Q: A proline sits in a loop near the end of the target, a phage tail assembly protein from Aeromonas, and a nanobody is designed to fit against it.

The target sequence: MEQPSITLTTPIQRGEQVYTELTLTKPAKVAQLRGINTVELLNLNVDALIKFIPRVSTPSLTEQEVGNLDPADLLQAGMVIIGFFIKPEVAFLPA

The starting nanobody: EVQLVESGGGLVQAGGSLRLSCVASGITYKLFRMAWYRQPPGNERDWVATIYLDSTYYADSVKGRFTVSRDNAKNTLYLQMNSLEPEDTATYYCWDFLSQIWGQGTLVTVSS

The predicted pose of the binder on its target:
């Protein structure tokens, strides 16, 4: 599978459907970034992630569903998203 | 806890080949972006190659000579190094983007 995915600590439930995995897709169009503070997104700002993840996730989550994620799952998704914007030759420098 | 362990380094004559391995353990996600870096003696760590999903990228100095690949079933990253030159002498490090973890490094020495 070409796209990154994470295993959710707390699955997402939609009626009888249970999702244990979240796939994130690199945005192909600038319009997918409209209304997003990209500096806050790259700093793992929770409000920015809540707004952005629905646009790039499969299943496509609602903002409420993103807000209900286990915090560890949210931050891991955020790291995947940061990776979409970092050029291949640049490591995100470890502390 | 995530760990990255490199192996395959050693002493090789110029023109020779080596294959480095990096085994990832303790991960709870699919590896999607990993890289090789190298640190020549007395110098800064330099980027060598990145594998990002199914795409590969190389520093100009190694393009055509080095090949990065990944075996997802074994959580292992490889670096095939051909036509080695003395300037390739360095400690080679594996790096994983999501975990932000470096391996301990494996030393490659290329003699003339």
């Amino acid at each position: 599978m070409e796209q990154p995915s994470i295993t959710l600590t707390t699955p997402i439930q939609r009626g009888e459907q249970v999702y244990t995995e979240l796939t994130l897709t690199k945005p192909a169009k600038v319009a997918q970034l409209r209304g997003i503070n990209t500096v806050e997104l790259l700093n793992l700002n929770v409000d920015a992630l809540i707004k952005f993840i629905p646009r790039v996730s499969t299943p496509s989550l609602t903002e409420q569903e993103v807000g209900n994620l286990d915090p560890a799952d949210l931050l891991q998704a955020g790291m995947v998203i940061i990776g979409f914007f970092i050029k291949p030759e640049v490591a995100f420098l470890p502390a | 806890e995530v760990q990255l362990v490199e192996s395959g380094g050693g002493l090789v004559q110029a023109g020779g080949s080596l294959r480095l391995s990096c085994v990832a353990s303790g991960i709870t996600y699919k590896l999607f972006r990993m890289a090789w870096y190298r640190q020549p003696p007395g110098n800064e760590r330099d980027w060598v190659a990145t594998i990002y999903l199914d795409s590969t990228y190389y520093a100009d100095s190694v393009k055509g000579r080095f090949t990065v690949s990944r075996d997802n079933a074994k959580n292992t990253l490889y670096l095939q190094m051909n036509s080695l030159e003395p300037e390739d002498t360095a400690t080679y490090y594996c790096w994983d983007f999501l975990s932000q973890i470096w391996g301990q490094g494996t030393l490659v020495t290329v003699s003339s």

How do they meet?

A: Every structure and binding outcome here is computed, and none is measured. Numbering runs sequentially along each chain, without an antibody scheme. The proline is the target's Pro88, contacted by the nanobody's Trp47, Thr50 and Tyr57. Nanobody Arg33 hydrogen-bonds to the nearby target backbone, while Phe97 and Leu98 in CDR3 lie against the target helix around Met79. Each round mutates the best design so far and is compared with it.

Q: Is Tyr29Phe with Arg33Lys, both in CDR1, an upgrade?

A: No, a predicted downgrade. Tyr29 rests on the target's Gln76, and Arg33 bonds to the backbone of its Gly83, Ile86, Lys87 and Val90. The variant has no reliable placement. Lysine probably cannot match arginine's spread of hydrogen-bond donors, though either mutation could be responsible.

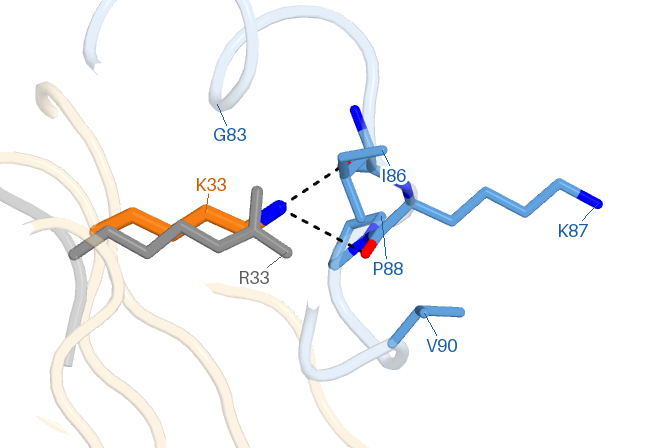
Arg33Lys near target Gly83, Ile86, Lys87 and Val90, with the old side chain gray, the new one orange and target residues blue. In every panel, a dashed line is a polar contact in that particular model; the text counts only contacts that most of the models share.

Q: What are Thr28Ser in CDR1 and Tyr57Asn in CDR2 likely to do to binding?

A: Likely nothing. Either residue at 28 only grazes the target's Thr7 and Gln76, and Asn57 meets its Pro88 as tyrosine does, so the ring seems dispensable.

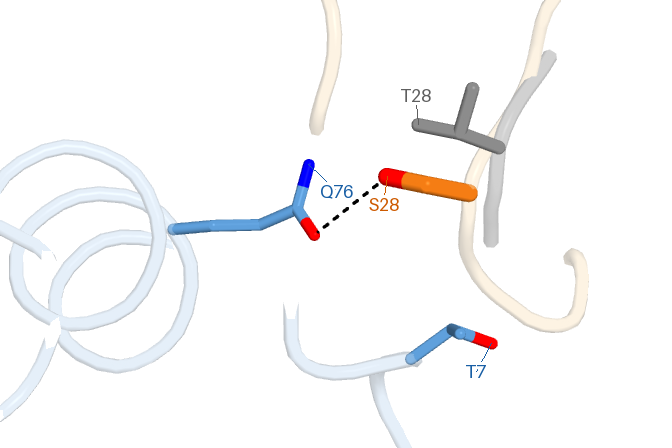
Thr28Ser near target Thr7 and Gln76.

Q: What happens to binding if we go with Leu53Asp in CDR2?

A: It is predicted to weaken. Leucine leans on the target's Pro4, and the variant's position is uncertain. Aspartate may be repelled by the target's Glu2, which already has nanobody Asp54 close by.

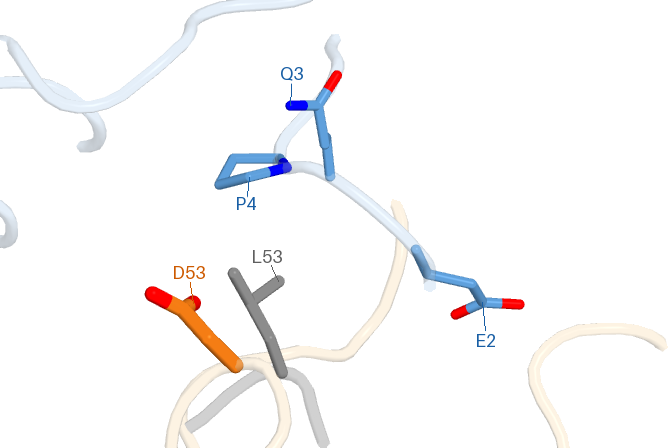
Leu53Asp near target Glu2, Gln3 and Pro4.

Q: Can you tell me whether binding gets worse or better with Lys30Gln in CDR1?

A: Most likely neither. Lysine skims the target's Ser5 and Glu21. Glutamine adds a hydrogen bond to Ser5, which may just replace one to water.

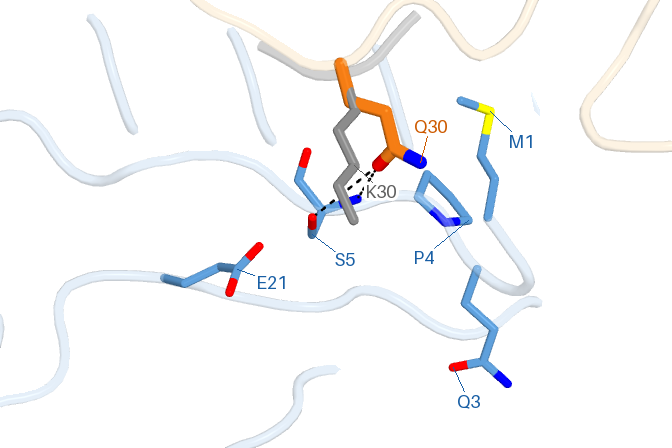
Lys30Gln near target Ser5 and Glu21.

Q: Is Tyr29Ala an upgrade?

A: No, more of a sidegrade in the predictions. Tyrosine's contact with the target's Gln76 gives way to alanine's with Ile6, suggesting that bulk is optional here.

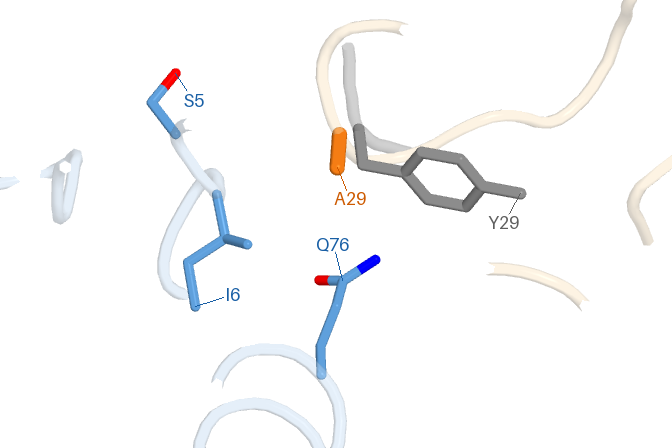
Tyr29Ala near target Ile6 and Gln76.

Q: What's Leu98Arg likely to do to binding?

A: Likely diminish it. Leucine covers the target's Met79 and Val80, and the variant finds no dependable fit. That greasy patch presumably suits a long, charged side chain poorly.

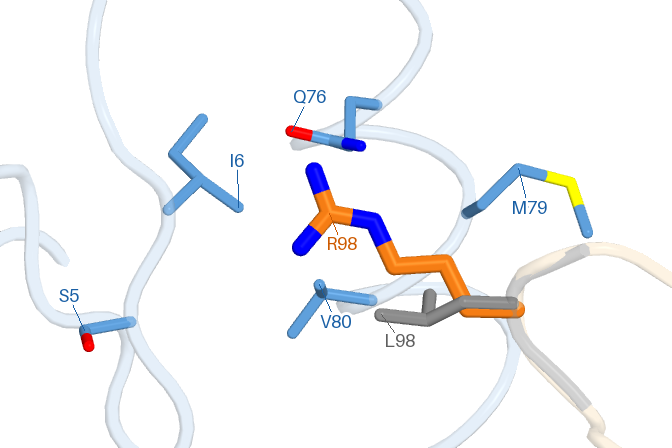
Leu98Arg, laid onto the earlier design's pose, near target Met79 and Val80.

Q: What happens if we go with Tyr52Asp in CDR2 and Phe97Trp?

A: Predicted binding improves, and both carry forward. Tryptophan keeps phenylalanine's contacts with the target's Met79, Ile82, Gly83, Ile86 and Phe92, and adds a hydrogen bond to the Met79 backbone, which its ring NH can supply. Tyr52 only brushes the target, Asp52 makes no lasting contact, and nanobody Arg33 loses some of its hold on the loop. Tryptophan is the plausible contributor, but it isn't tested alone.

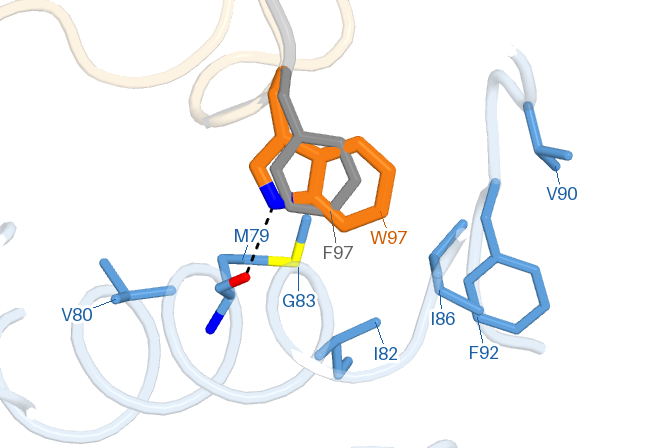
Phe97Trp among target Met79, Ile82, Gly83, Ile86 and Phe92.

Q: Does binding get worse or better with Tyr29Trp, Leu98Gly and Gln100Thr?

A: Much worse, most likely. The original residues touch the target's Gln76, Met79, Val80 and Leu93, and the variant cannot be placed with confidence. Glycine would uncover the helix and loosen CDR3, though the three effects can't be separated.

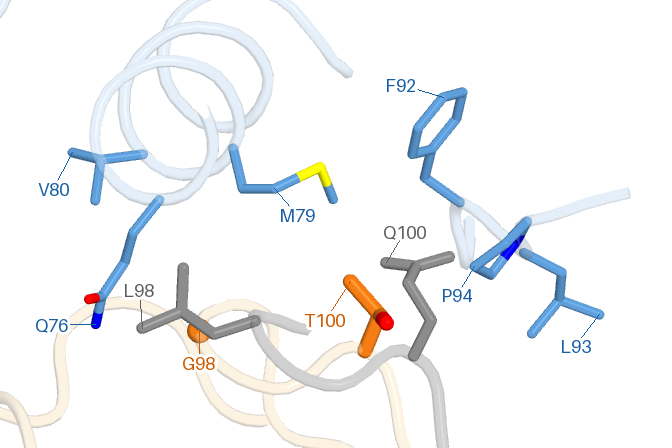
Gln100Thr and Leu98Gly near target Met79, Val80 and Leu93.

Q: Is the combination of Thr50Gln, Leu53Gln and Trp97Phe an upgrade?

A: No, a large predicted downgrade, with no trustworthy pose. It disturbs three places at once: Thr50's hydrogen bond to the target's Pro88 backbone, Leu53's contact with its Glu2 to Pro4, and Trp97's bond to its Met79 backbone, which phenylalanine cannot make.

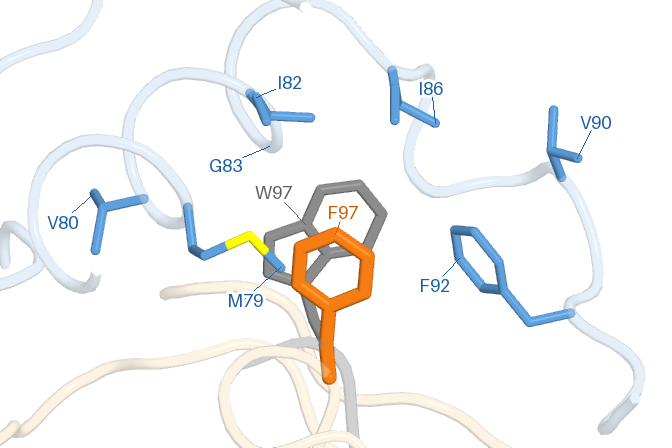
Trp97Phe near target Met79, Ile82, Ile86 and Phe92.

Q: What are Tyr29Arg and Thr50Leu likely to do to binding?

A: Likely diminish it. Arginine replaces the ring on the target's Gln76, and leucine lacks the hydroxyl that can bond to its Pro88 backbone. The modelled complex is too uncertain to show which matters.

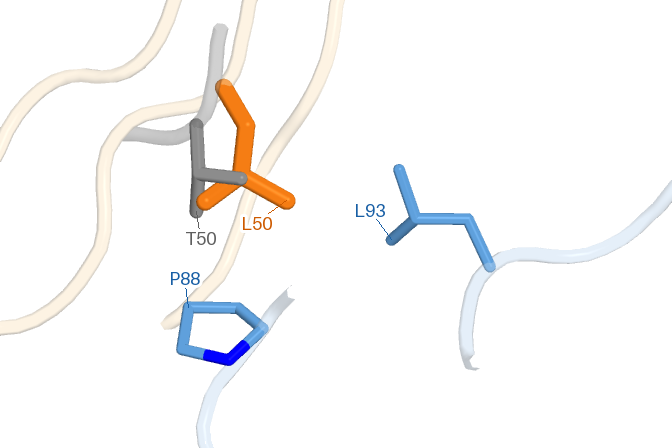
Thr50Leu near target Pro88 and Leu93.

Q: What happens if we go with Leu53Ser, Tyr57Thr and Leu98Val?

A: Binding is expected to improve, and all three are kept. Ser53 withdraws to the fringe of the target's Glu2 and Pro4, Thr57 still meets Pro88, and Val98 shifts from Met79 and Val80 to Gln76. Nanobody Thr28 gains hydrogen bonds to the target's Thr7 and Gln76, one of them backbone to backbone. Smaller side chains may together let CDR1 settle against the target's strand.

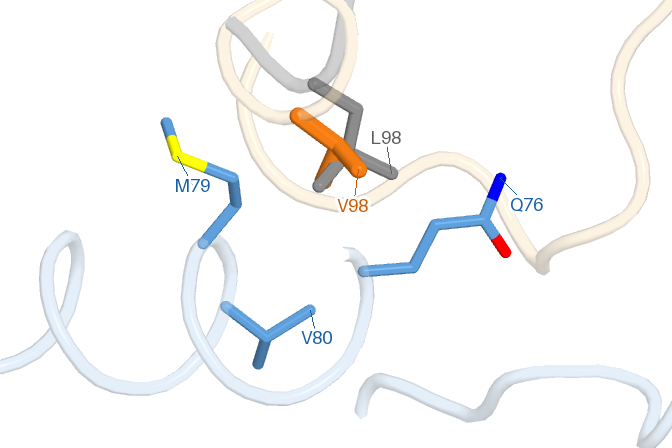
Leu98Val near target Gln76, Met79 and Val80.

Q: Does binding get worse or better with Phe32Thr in CDR1, plus Thr50Ser and Asp54Ser in CDR2?

A: Worse, most likely. Phe32 spans the target's Pro4, Val80, Gly83 and Phe84, while threonine reaches only Pro4. Ser50 preserves the Pro88 contacts, but Ser54 gives up aspartate's contact with the target's Met1. Losing coverage with nothing in return may be the cost.

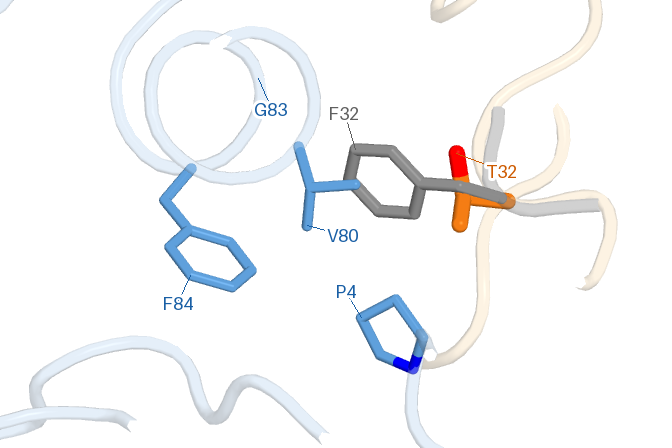
Phe32Thr near target Pro4, Val80, Gly83 and Phe84.

Q: Is Trp95Gln in CDR3 an upgrade?

A: No, the predictions make it a downgrade. Tryptophan rests on the target's Ala91, whereas glutamine hardly reaches Ala91 or Phe92. Nanobody Trp97 picks up Ala91 and Lys30 meets the target's Ser5, apparently without making up the difference in this design.

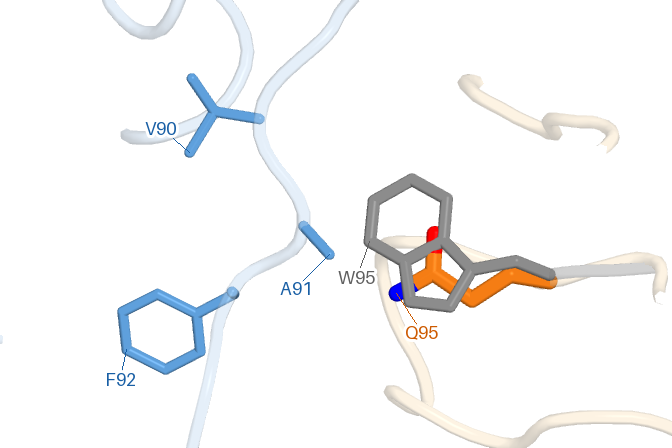
Trp95Gln near target Ala91 and Phe92.

Q: What are Lys30Pro and Thr57Ser likely to do to binding?

A: Likely diminish it sharply, and no convincing pose emerges. Lys30 now pairs backbone to backbone with the target's Ser5. Proline has no backbone NH and restricts the chain, so it is the natural suspect, although serine also trims the side chain lying on the target's Pro88.

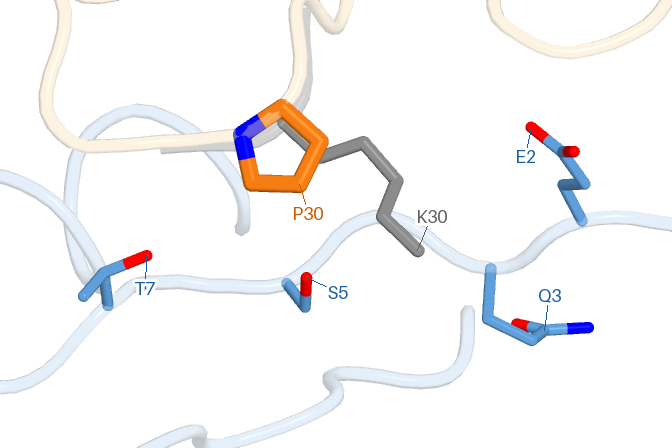
Lys30Pro near target Gln3, Ser5 and Thr7.

Q: What happens if we go with Phe32Val and Asp54Tyr?

A: Predicted binding improves, and the pair is kept. Val32 retains just a light touch on the target's Pro4 and Val80. Tyr54 trades aspartate's Met1 contact for the target's Gln3, Lys26 and Phe84, hydrogen-bonding to Gln3 and the Lys26 backbone. Nanobody Leu31 also gains contacts with Glu2 and Gln3. The new ring may compensate for the lost one, since it takes over Phe84.

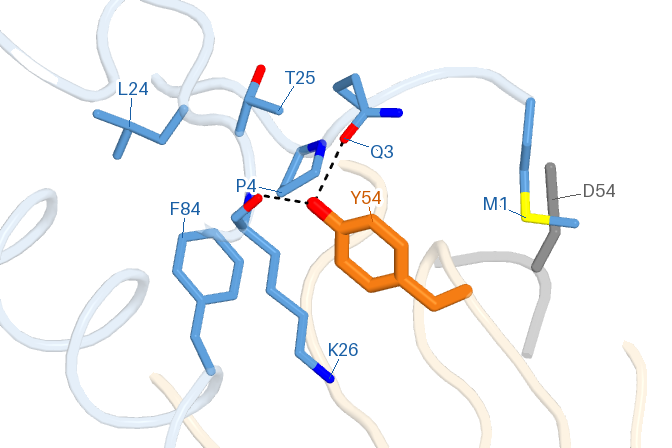
Asp54Tyr, with the old binder laid onto the new pose, near target Gln3, Lys26 and Phe84.

Q: Does binding get worse or better with Thr57Tyr?

A: Most likely neither, so threonine stays. Both sit against the target's Pro88, and an added contact between nanobody Arg33 and target Ile86 brings no evident benefit.

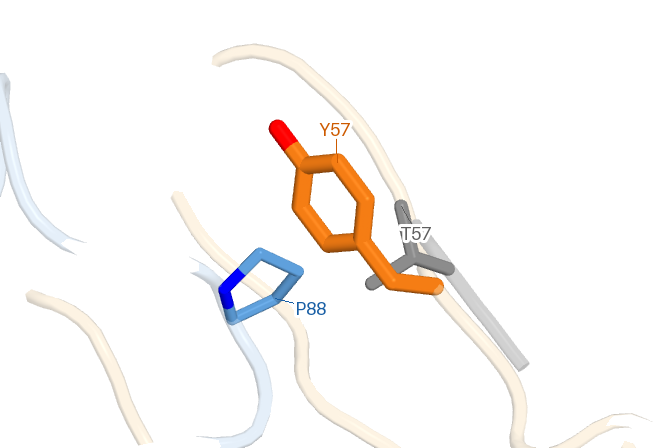
Thr57Tyr beside target Pro88.

Q: Is the combination of Tyr54Val, Trp97Phe and Gln100Tyr an upgrade?

A: No, a steep predicted downgrade, and the placement is unreliable. It removes the side chains that bond to the target's Lys26 and Met79 backbones, and puts a bulky ring where Gln100 meets Met79. Any of these could contribute.

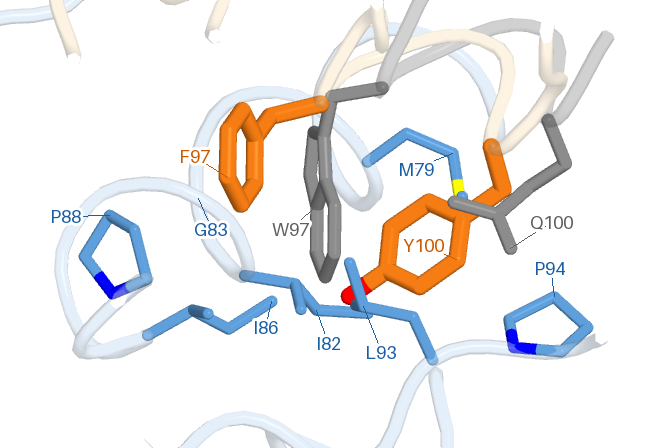
Trp97Phe and Gln100Tyr near target Met79, Ile86 and Leu93.

Q: What's Thr50Ile likely to do to binding?

A: Likely nothing, so threonine remains. Isoleucine still presses on the target's Pro88 but loses the hydrogen bond. Nanobody Arg33, Tyr37 and Trp47 each lose a bond to that loop too, while Arg33 gains contact with Gly83 and Pro88. Packing may offset the missing bonds.

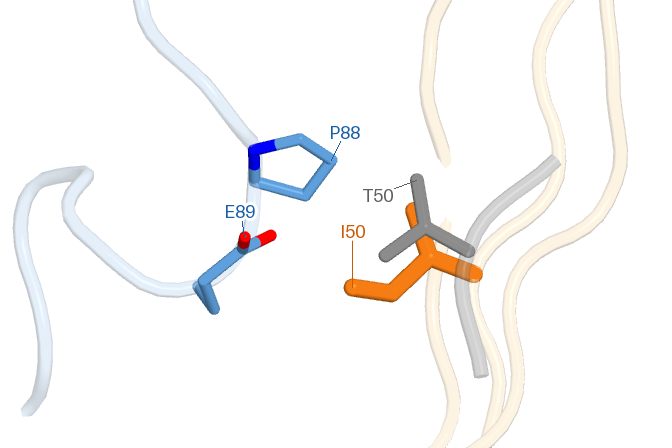
Thr50Ile near target Pro88 and Glu89.

Q: What happens if we go with Trp95Gln on this design?

A: This time predicted binding improves, and it is kept. Glutamine again gives up tryptophan's packing and only skirts the target's Ala91 and Phe92. Now, though, nanobody Arg33 gains contacts with the target's Ile86 and Pro88 and a bond to the Val90 backbone, while Thr28 loses its bond to Gln76. With Val32 and Tyr54 present, the smaller residue may let the loop seat differently, but the contacts don't fully explain the reversal.

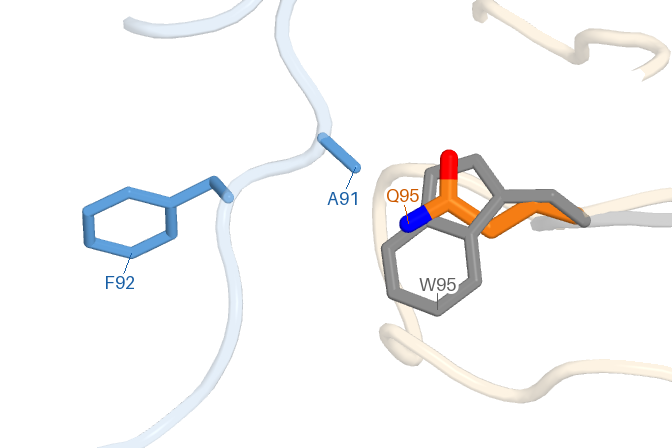
Trp95Gln beside target Ala91 and Phe92.

Q: Which design is best overall?

A: That one, with a confidently modelled interface and far better predicted binding than the start. It carries Phe32Val, Tyr52Asp, Leu53Ser, Asp54Tyr, Tyr57Thr, Trp95Gln, Phe97Trp and Leu98Val.

Its sequence: EVQLVESGGGLVQAGGSLRLSCVASGITYKLVRMAWYRQPPGNERDWVATIDSYSTTYADSVKGRFTVSRDNAKNTLYLQMNSLEPEDTATYYCQDWVSQIWGQGTLVTVSS

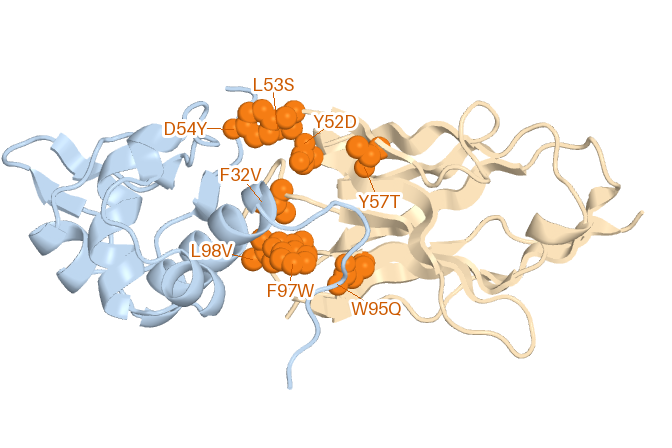
The whole final complex, with the target pale blue, the nanobody pale orange and side chains that differ from the start as orange spheres.

Q: What does this target want from a binder?

A: The predictions favor hydrogen bonds to its backbone, surrounded by nonpolar packing. The target's loop around Pro88 takes arginine at nanobody position 33, framework Tyr37 and Trp47, and threonine or isoleucine at 50. Its helix is best served by tryptophan at 97 and a modest hydrophobic residue at 98. Its strand from Ser5 to Thr7 pairs with the backbone at nanobody 28 and 30, and its Lys26 and Phe84 suit tyrosine at 54. Position 57 tolerates several side chains, while the choice at 95 depends on the rest of the design.

The predictions disfavor aspartate at 53 and arginine at 98. On evidence from combined mutations only, they also argue against proline at 30, lysine at 33, glycine at 98, and shrinking 32 without covering the target's Phe84 another way.